Reading a nanobody's interface with a cupin domain protein

The surface this nanobody covers on its target, a cupin domain-containing protein, is made of strands and neighbouring loops. It offers a valine and a tryptophan to pack against, several charged side chains, and backbone available for hydrogen bonds.

Target: MRTKAHIIDFEKQTPIDRGTGVKTVPLAGKWIDSTSLTNGVTAFDPGAAIARHYHNCDESVTILEGEATCEVDGDVFTMKAFDTTFVPAGIPHRFWNDSNAPMKILWTYASVNVTRTFTETGETVAHLSSGDQAVVT

Starting binder: EVQLVESGGGLVQPGRSLTLSCAASGFTFSKTVMGWYRQAPGKQRELVAAIGRTGAIYADSVKGRFTISRDNAKNSIYLQMNSLRPEDTALYYCAAFINDGTAKTYWGQGTQVTVSS

In silico complex, binder last:
């Protein structure tokens, strides 16, 4: 039974350093009693990327700032602020910052128990666990 | 008008090399992510490699054998294909990924690569 709403002060959160110019601020998730979603903000320095992967759940990503390049199941496109992807569970994808300015995304998963499977290695890790590092490719 | 013109395809023996070229016009080339795709008979078109301003990505099946490059002065991208195998046989397409308010992919006509003995 839910007891109350939560207001998460973004500026008081400590970013998680994912390596190679990628930093993540988790926002909503099971740590605040979410039952159905997890979201957060990830910032990419110029040239930063996360290795190609897929999840065990559906994902939506909205560009908050800057310009992103995205590959989803072999389709490549560039995205500007407020452009949004929907990526079903199991579909490989990758984001990177191909610009010379900072880029930020808001990601939302349709689950509170999220995994990431890297396509190059086949390794599956829990989202934001110690094994969930950005991999330069 | 966006135009992409591929060249350099042909018939080669397994283990040999080819270089594909794509000349581009009609858009700001140096800021545009470009790519190579291929389509074998009876198969879906697949990404081979893409290149932006800061780096490149490759399909797992070609990593280590193929290299994508760009020359902004010539508005061109290239695909160096080494250690060619029969399964690399396909029609190879140049692509430009443009977002000028609406994301759109532009395609060339393709150049055929056939790898056989």
């Amino acid at each position: 039974m839910r007891t109350k709403a939560h207001i998460i002060d973004f500026e008081k959160q400590t970013p998680i350093d994912r390596g190679t110019g990628v930093k993540t601020v988790p926002l909503a998730g099971k740590w605040i009693d979410s039952t159905s979603l997890t979201n957060g903000v990830t910032a990419f320095d110029p040239g930063a990327a996360i290795a190609r992967h897929y999840h065990n759940c559906d994902e939506s990503v909205t560009i908050l700032e800057g310009e992103a390049t995205c590959e989803v199941d072999g389709d490549v496109f560039t995205m500007k602020a407020f452009d949004t992807t929907f990526v079903p569970a199991g579909i490989p994808h990758r984001f990177w910052n191909d610009s010379n300015a900072p880029m930020k995304i808001l990601w939302t998963y349709a689950s509170v128990n999220v995994t990431r499977t890297f396509t190059e290695t086949g390794e599956t890790v829990a989202h934001l666990s110690s094994g969930d590092q950005a991999v330069v490719t | 008008e966006v135009q992409l013109v591929e060249s350099g395809g042909g018939l080669v023996q397994p283990g040999r090399s080819l270089t594909l070229s794509c000349a581009a016009s009609g858009f700001t080339f140096s800021k545009t992510v470009m790519g190579w795709y291929r389509q074998a008979p009876g198969k879906q078109r697949e990404l081979v490699a893409a290149i932006g301003r800061t780096g490149a990505i490759y399909a797992d099946s070609v990593k280590g054998r193929f290299t994508i490059s760009r020359d902004n002065a010539k508005n061109s991208i290239y695909l160096q294909m080494n250690s060619l195998r029969p399964e690399d046989t396909a029609l190879y397409y140049c692509a430009a990924f443009i977002n000028d308010g609406t994301a759109k992919t532009y395609w060339g006509q393709g150049t055929q690569v056939t790898v056989s003995s």

Residues are numbered sequentially along each chain, without an antibody scheme. All structures and outcomes here are computed, and none has been checked by experiment. Each design modifies the best design so far, and substitutions carry forward only where stated.

Q: Binder I57 rests against target E71, R94 and W96, and binder N99 hydrogen-bonds to the backbone of target T78. With I57->L and N99->D, does the binder hold on any differently?

A: Yes, it is predicted to hold less well, and no reliable pose emerges. Either the changed branching or the new charge could be responsible.

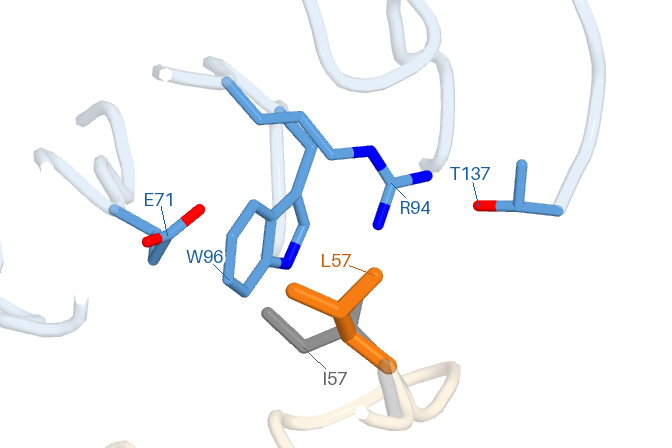
I57->L overlaid on the earlier pose, with the old side chain gray, the new one orange, and target E71, R94 and W96 blue. These views use one predicted model apiece and draw its polar contacts as dashes; the text counts only contacts that most of the models share.

Q: Binder G52, in CDR2, grazes target D98. How does G52->A affect the bound state?

A: The modelled complex is destabilised and its arrangement becomes uncertain. There may be no room for even a methyl group.

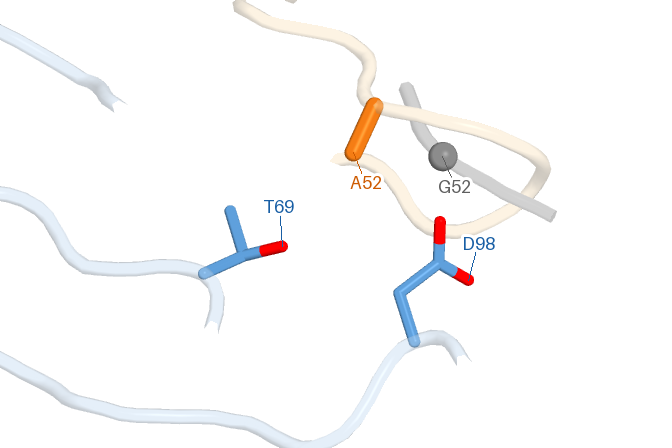
G52->A beside target T69 and D98.

Q: Binder R53 lies against target D98 and hydrogen-bonds to it through its own backbone. What does R53->K do to affinity?

A: Predicted affinity decreases, with no dependable pose. Lysine keeps the positive charge, so charge alone cannot explain the loss.

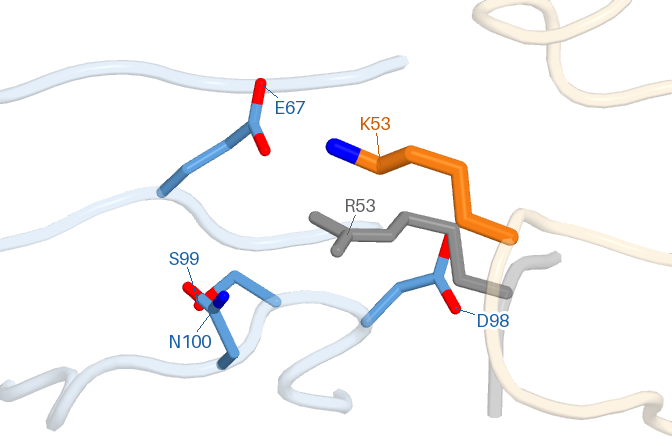
R53->K near target E67, D98, S99 and N100.

Q: At that same contact with target D98, is binding lower or higher after R53->Q?

A: Higher, by prediction, and Q53 is kept. It retains the backbone bond and adds one to the backbone of target D98, while binder Y58 gains a backbone bond to target R94. A shorter, neutral side chain may let CDR2 settle better.

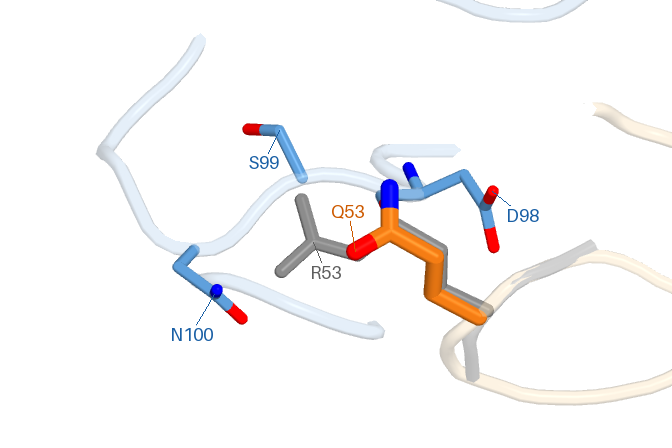
R53->Q near target D98, S99 and N100.

Q: Binder I57 packs against target E71, R94 and W96. Does I57->E reduce affinity?

A: Yes, computed affinity falls sharply, and the binder cannot be placed with confidence. A carboxylate probably suits neither the tryptophan ring nor the acidic E71.

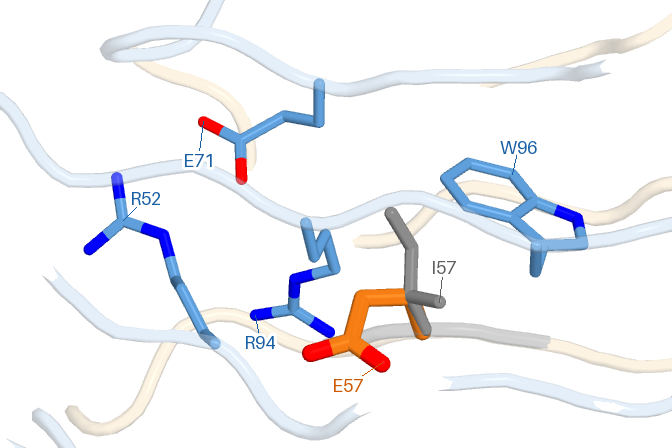
I57->E overlaid on the earlier pose, by target E71, R94 and W96.

Q: Binder F97, in CDR3, sits on target V76. What would you expect from F97->W?

A: Expect much weaker binding. No clear pose forms, perhaps because the double ring is too large for the space.

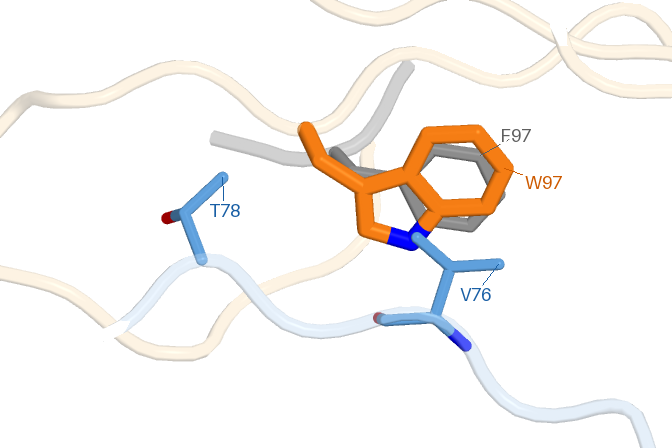
F97->W beside target V76 and T78.

Q: The backbone of binder Y58 bonds to target R94, and binder N99 bonds to target T78. Do Y58->V and N99->D change the binder's hold?

A: Yes, the predicted hold is far weaker, with no settled pose. N99->D has now appeared in two losing designs, which casts suspicion on it without isolating it.

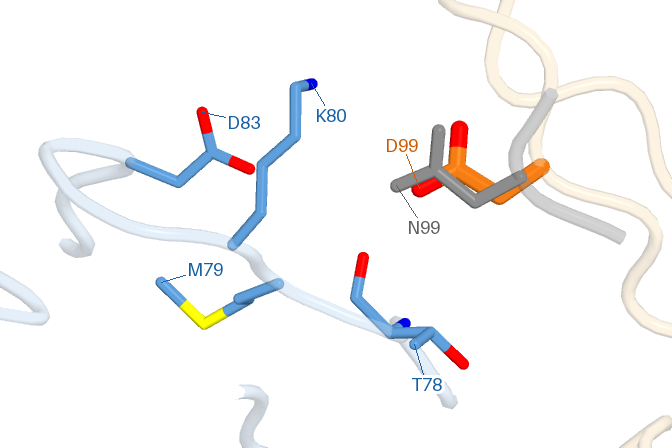
N99->D overlaid on the earlier pose, by target T78, K80 and D83.

Q: Binder G101, in CDR3, just brushes target K80. How would you characterise the bound state after G101->E?

A: It is strongly destabilised in the prediction, which gives no trustworthy pose. Although glutamate could in principle pair with lysine, the loop may need glycine's flexibility.

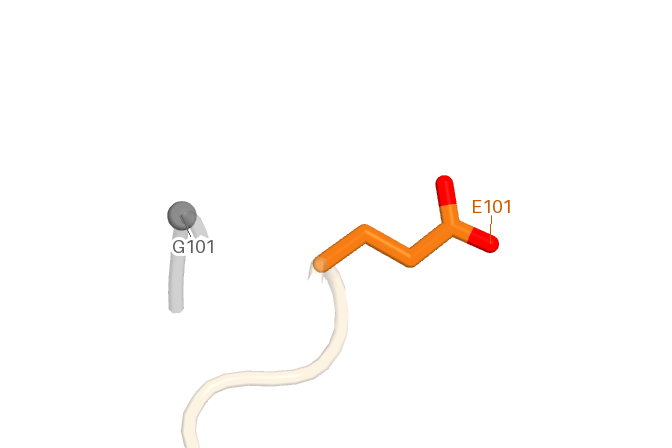
G101->E overlaid on the earlier pose, with no target residue near enough to draw.

Q: Binder T54 touches target G47 and D98, bonding to D98 through both backbone and side chain, while binder A103 has no steady contact. What do T54->L and A103->P do to affinity?

A: Predicted affinity increases, and both carry forward. L54 loses the side-chain bond but keeps the backbone one and spreads over target P46, G47, D98 and S99, while P103 skims target F77. Broader packing, a stiffer CDR3, or both may help.

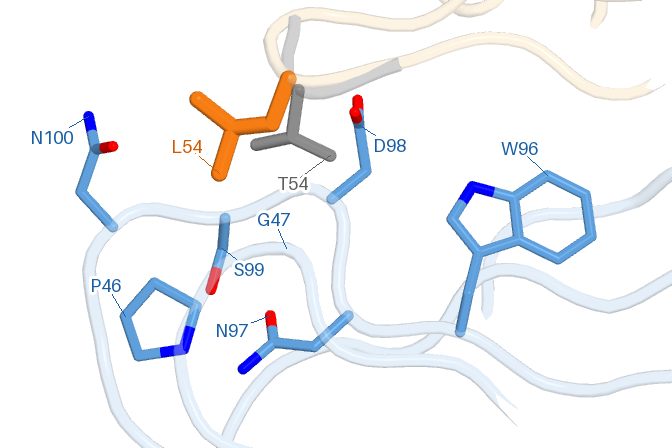
T54->L among target P46, G47, D98 and S99.

Q: Binder N99 now hydrogen-bonds to target T78 and, through its own backbone, to target K80. Is binding lower or higher after N99->W?

A: Much lower, as computed. Tryptophan leans on K80 but makes neither bond, suggesting that bulk cannot replace these polar contacts.

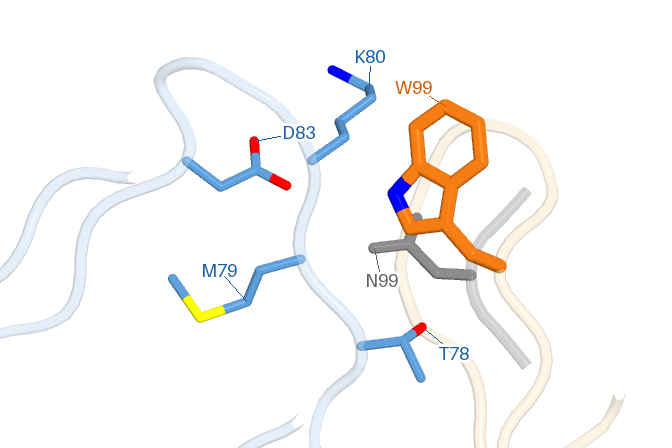
N99->W near target T78, K80 and D83.

Q: Binder L54 covers target P46, G47, D98 and S99, and binder I57 meets target R94 and W96. Do L54->T and I57->W reduce affinity?

A: Yes, modelled affinity drops steeply and the pose is unresolved. Threonine was tolerated earlier, so crowding by tryptophan is plausible, though lost leucine packing may contribute.

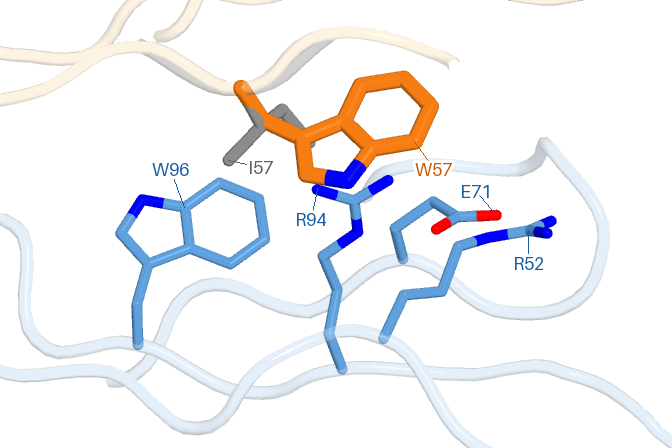
I57->W overlaid on the earlier pose, by target E71, R94 and W96.

Q: Binder F97 contacts target V76, and binder N99 bonds to target T78 and K80. What would you expect from F97->W with N99->H?

A: Expect far weaker binding, with no reliable placement. F97->W was damaging alone and may be enough to explain this, leaving histidine's effect unknown.

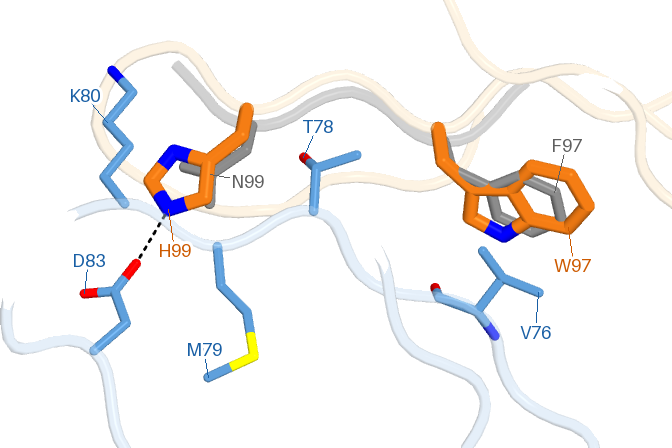
F97->W and N99->H near target V76, T78 and K80.

Q: Binder G55 makes only glancing contact with target D98. If we swap in G55->V, does the binder hold on differently?

A: Yes, it is predicted to hold far better, becoming the best design so far. V55 packs against target G47 and W96, and its backbone bonds to target D98, although binder Q53 loses its extra bond there. Valine probably fills space that glycine left empty.

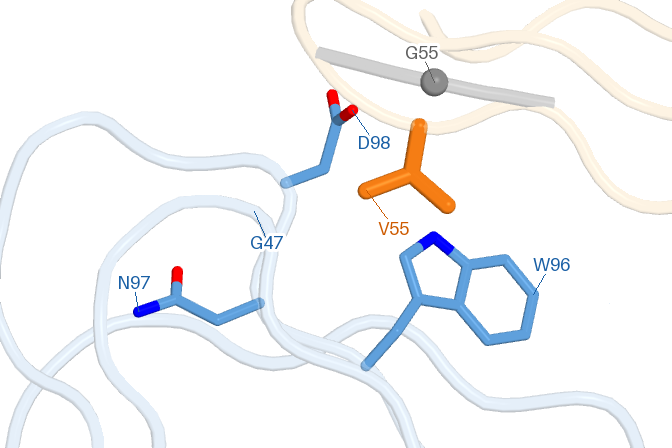
G55->V among target G47, W96, N97 and D98.

Q: Binder F97 still rests on target V76. What is the impact of F97->Y on the bound state?

A: The computed complex is destabilised. Tyrosine also packs against V76, so the contacts do not explain the loss; its hydroxyl may be poorly accommodated.

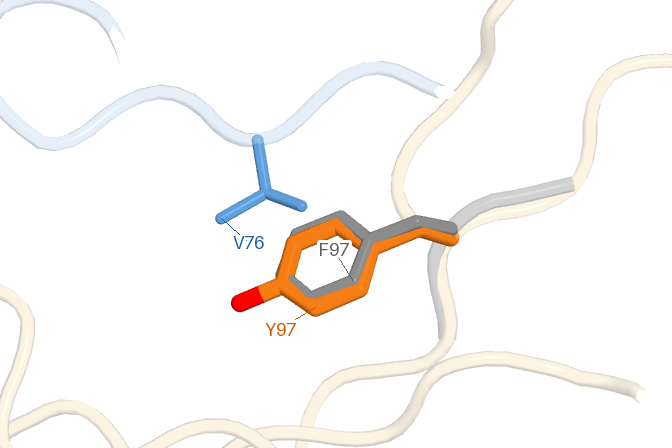
F97->Y beside target V76.

Q: Binder G52 lightly touches target D98, and binder N99 bonds to the backbone of target T78. How do G52->K and N99->Y affect affinity?

A: Predicted affinity decreases greatly, even though K52 forms a salt bridge with target E67 and both packs against and bonds to target D98. Y99 loses the T78 bond and only grazes target K80, while binder L47 and L54 lose their packing on target G74 and D98, respectively. The new contacts seem to come at the expense of the wider fit, and either substitution could be responsible.

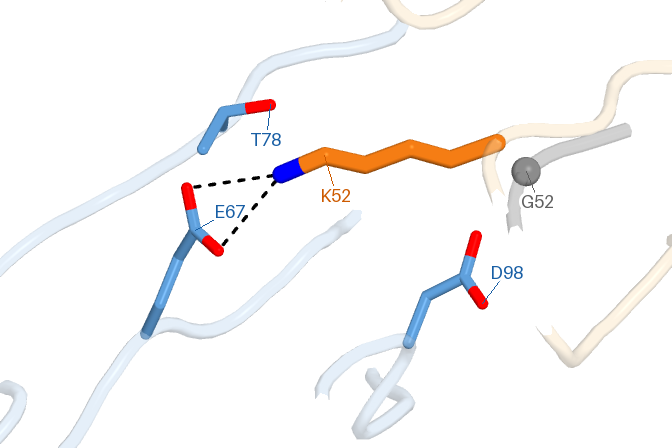
G52->K near target E67, T78 and D98.

Q: Starting again from binder G52 at the edge of target D98, is binding lower or higher after G52->F?

A: Far lower in the prediction, with no convincing pose. Together with the alanine and lysine designs, this suggests that the position needs glycine's small size or backbone freedom.

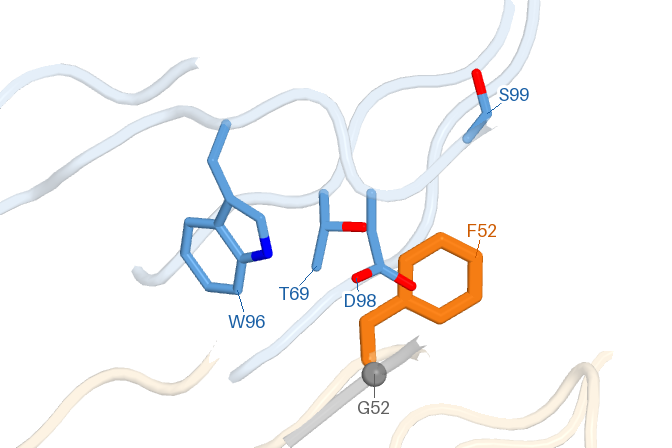
G52->F overlaid on the earlier pose, by target T69, W96, D98 and S99.

The best design overall carries R53->Q, T54->L, G55->V and A103->P. It ranks far above the start, and its interface is confidently predicted.

Final binder: EVQLVESGGGLVQPGRSLTLSCAASGFTFSKTVMGWYRQAPGKQRELVAAIGQLVAIYADSVKGRFTISRDNAKNSIYLQMNSLRPEDTALYYCAAFINDGTPKTYWGQGTQVTVSS

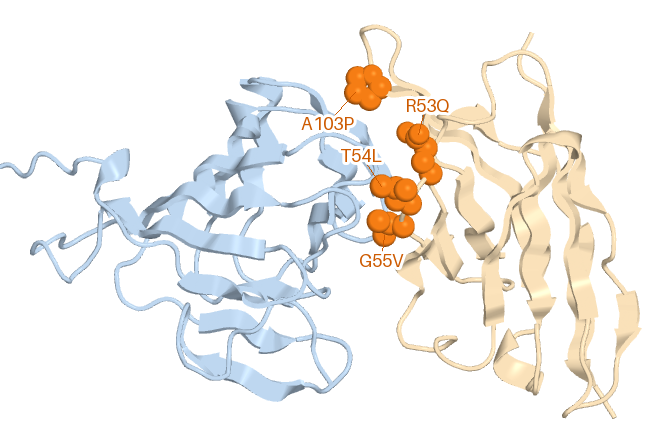
The whole final complex, with the target pale blue, the binder pale orange, and side chains that differ from the start as orange spheres.

Against this target, the predictions favour a CDR2 that combines backbone hydrogen bonds with aliphatic packing. The backbones of binder Q53, L54 and V55 bond to target D98, and that of binder Y58 to target R94. Binder L54, V55 and I57 together cover target P46, G47, R94 and W96, with valine at 55 giving the clearest single gain. At 53, neutral glutamine is preferred to arginine or lysine.

In CDR3, they favour phenylalanine at 97 against target V76, and asparagine at 99 to bond with the backbone of target T78. The framework also takes part, though it was never varied: binder Y37 and L47 meet the region around target G74, binder D60 bonds to target T119, and binder K63 forms a salt bridge with target E120.

The predictions argue against replacing the binder's glycine at 52, placing glutamate at 57 or 101, enlarging the ring at 97, or trading the hydrogen bonding at 99 for bulk.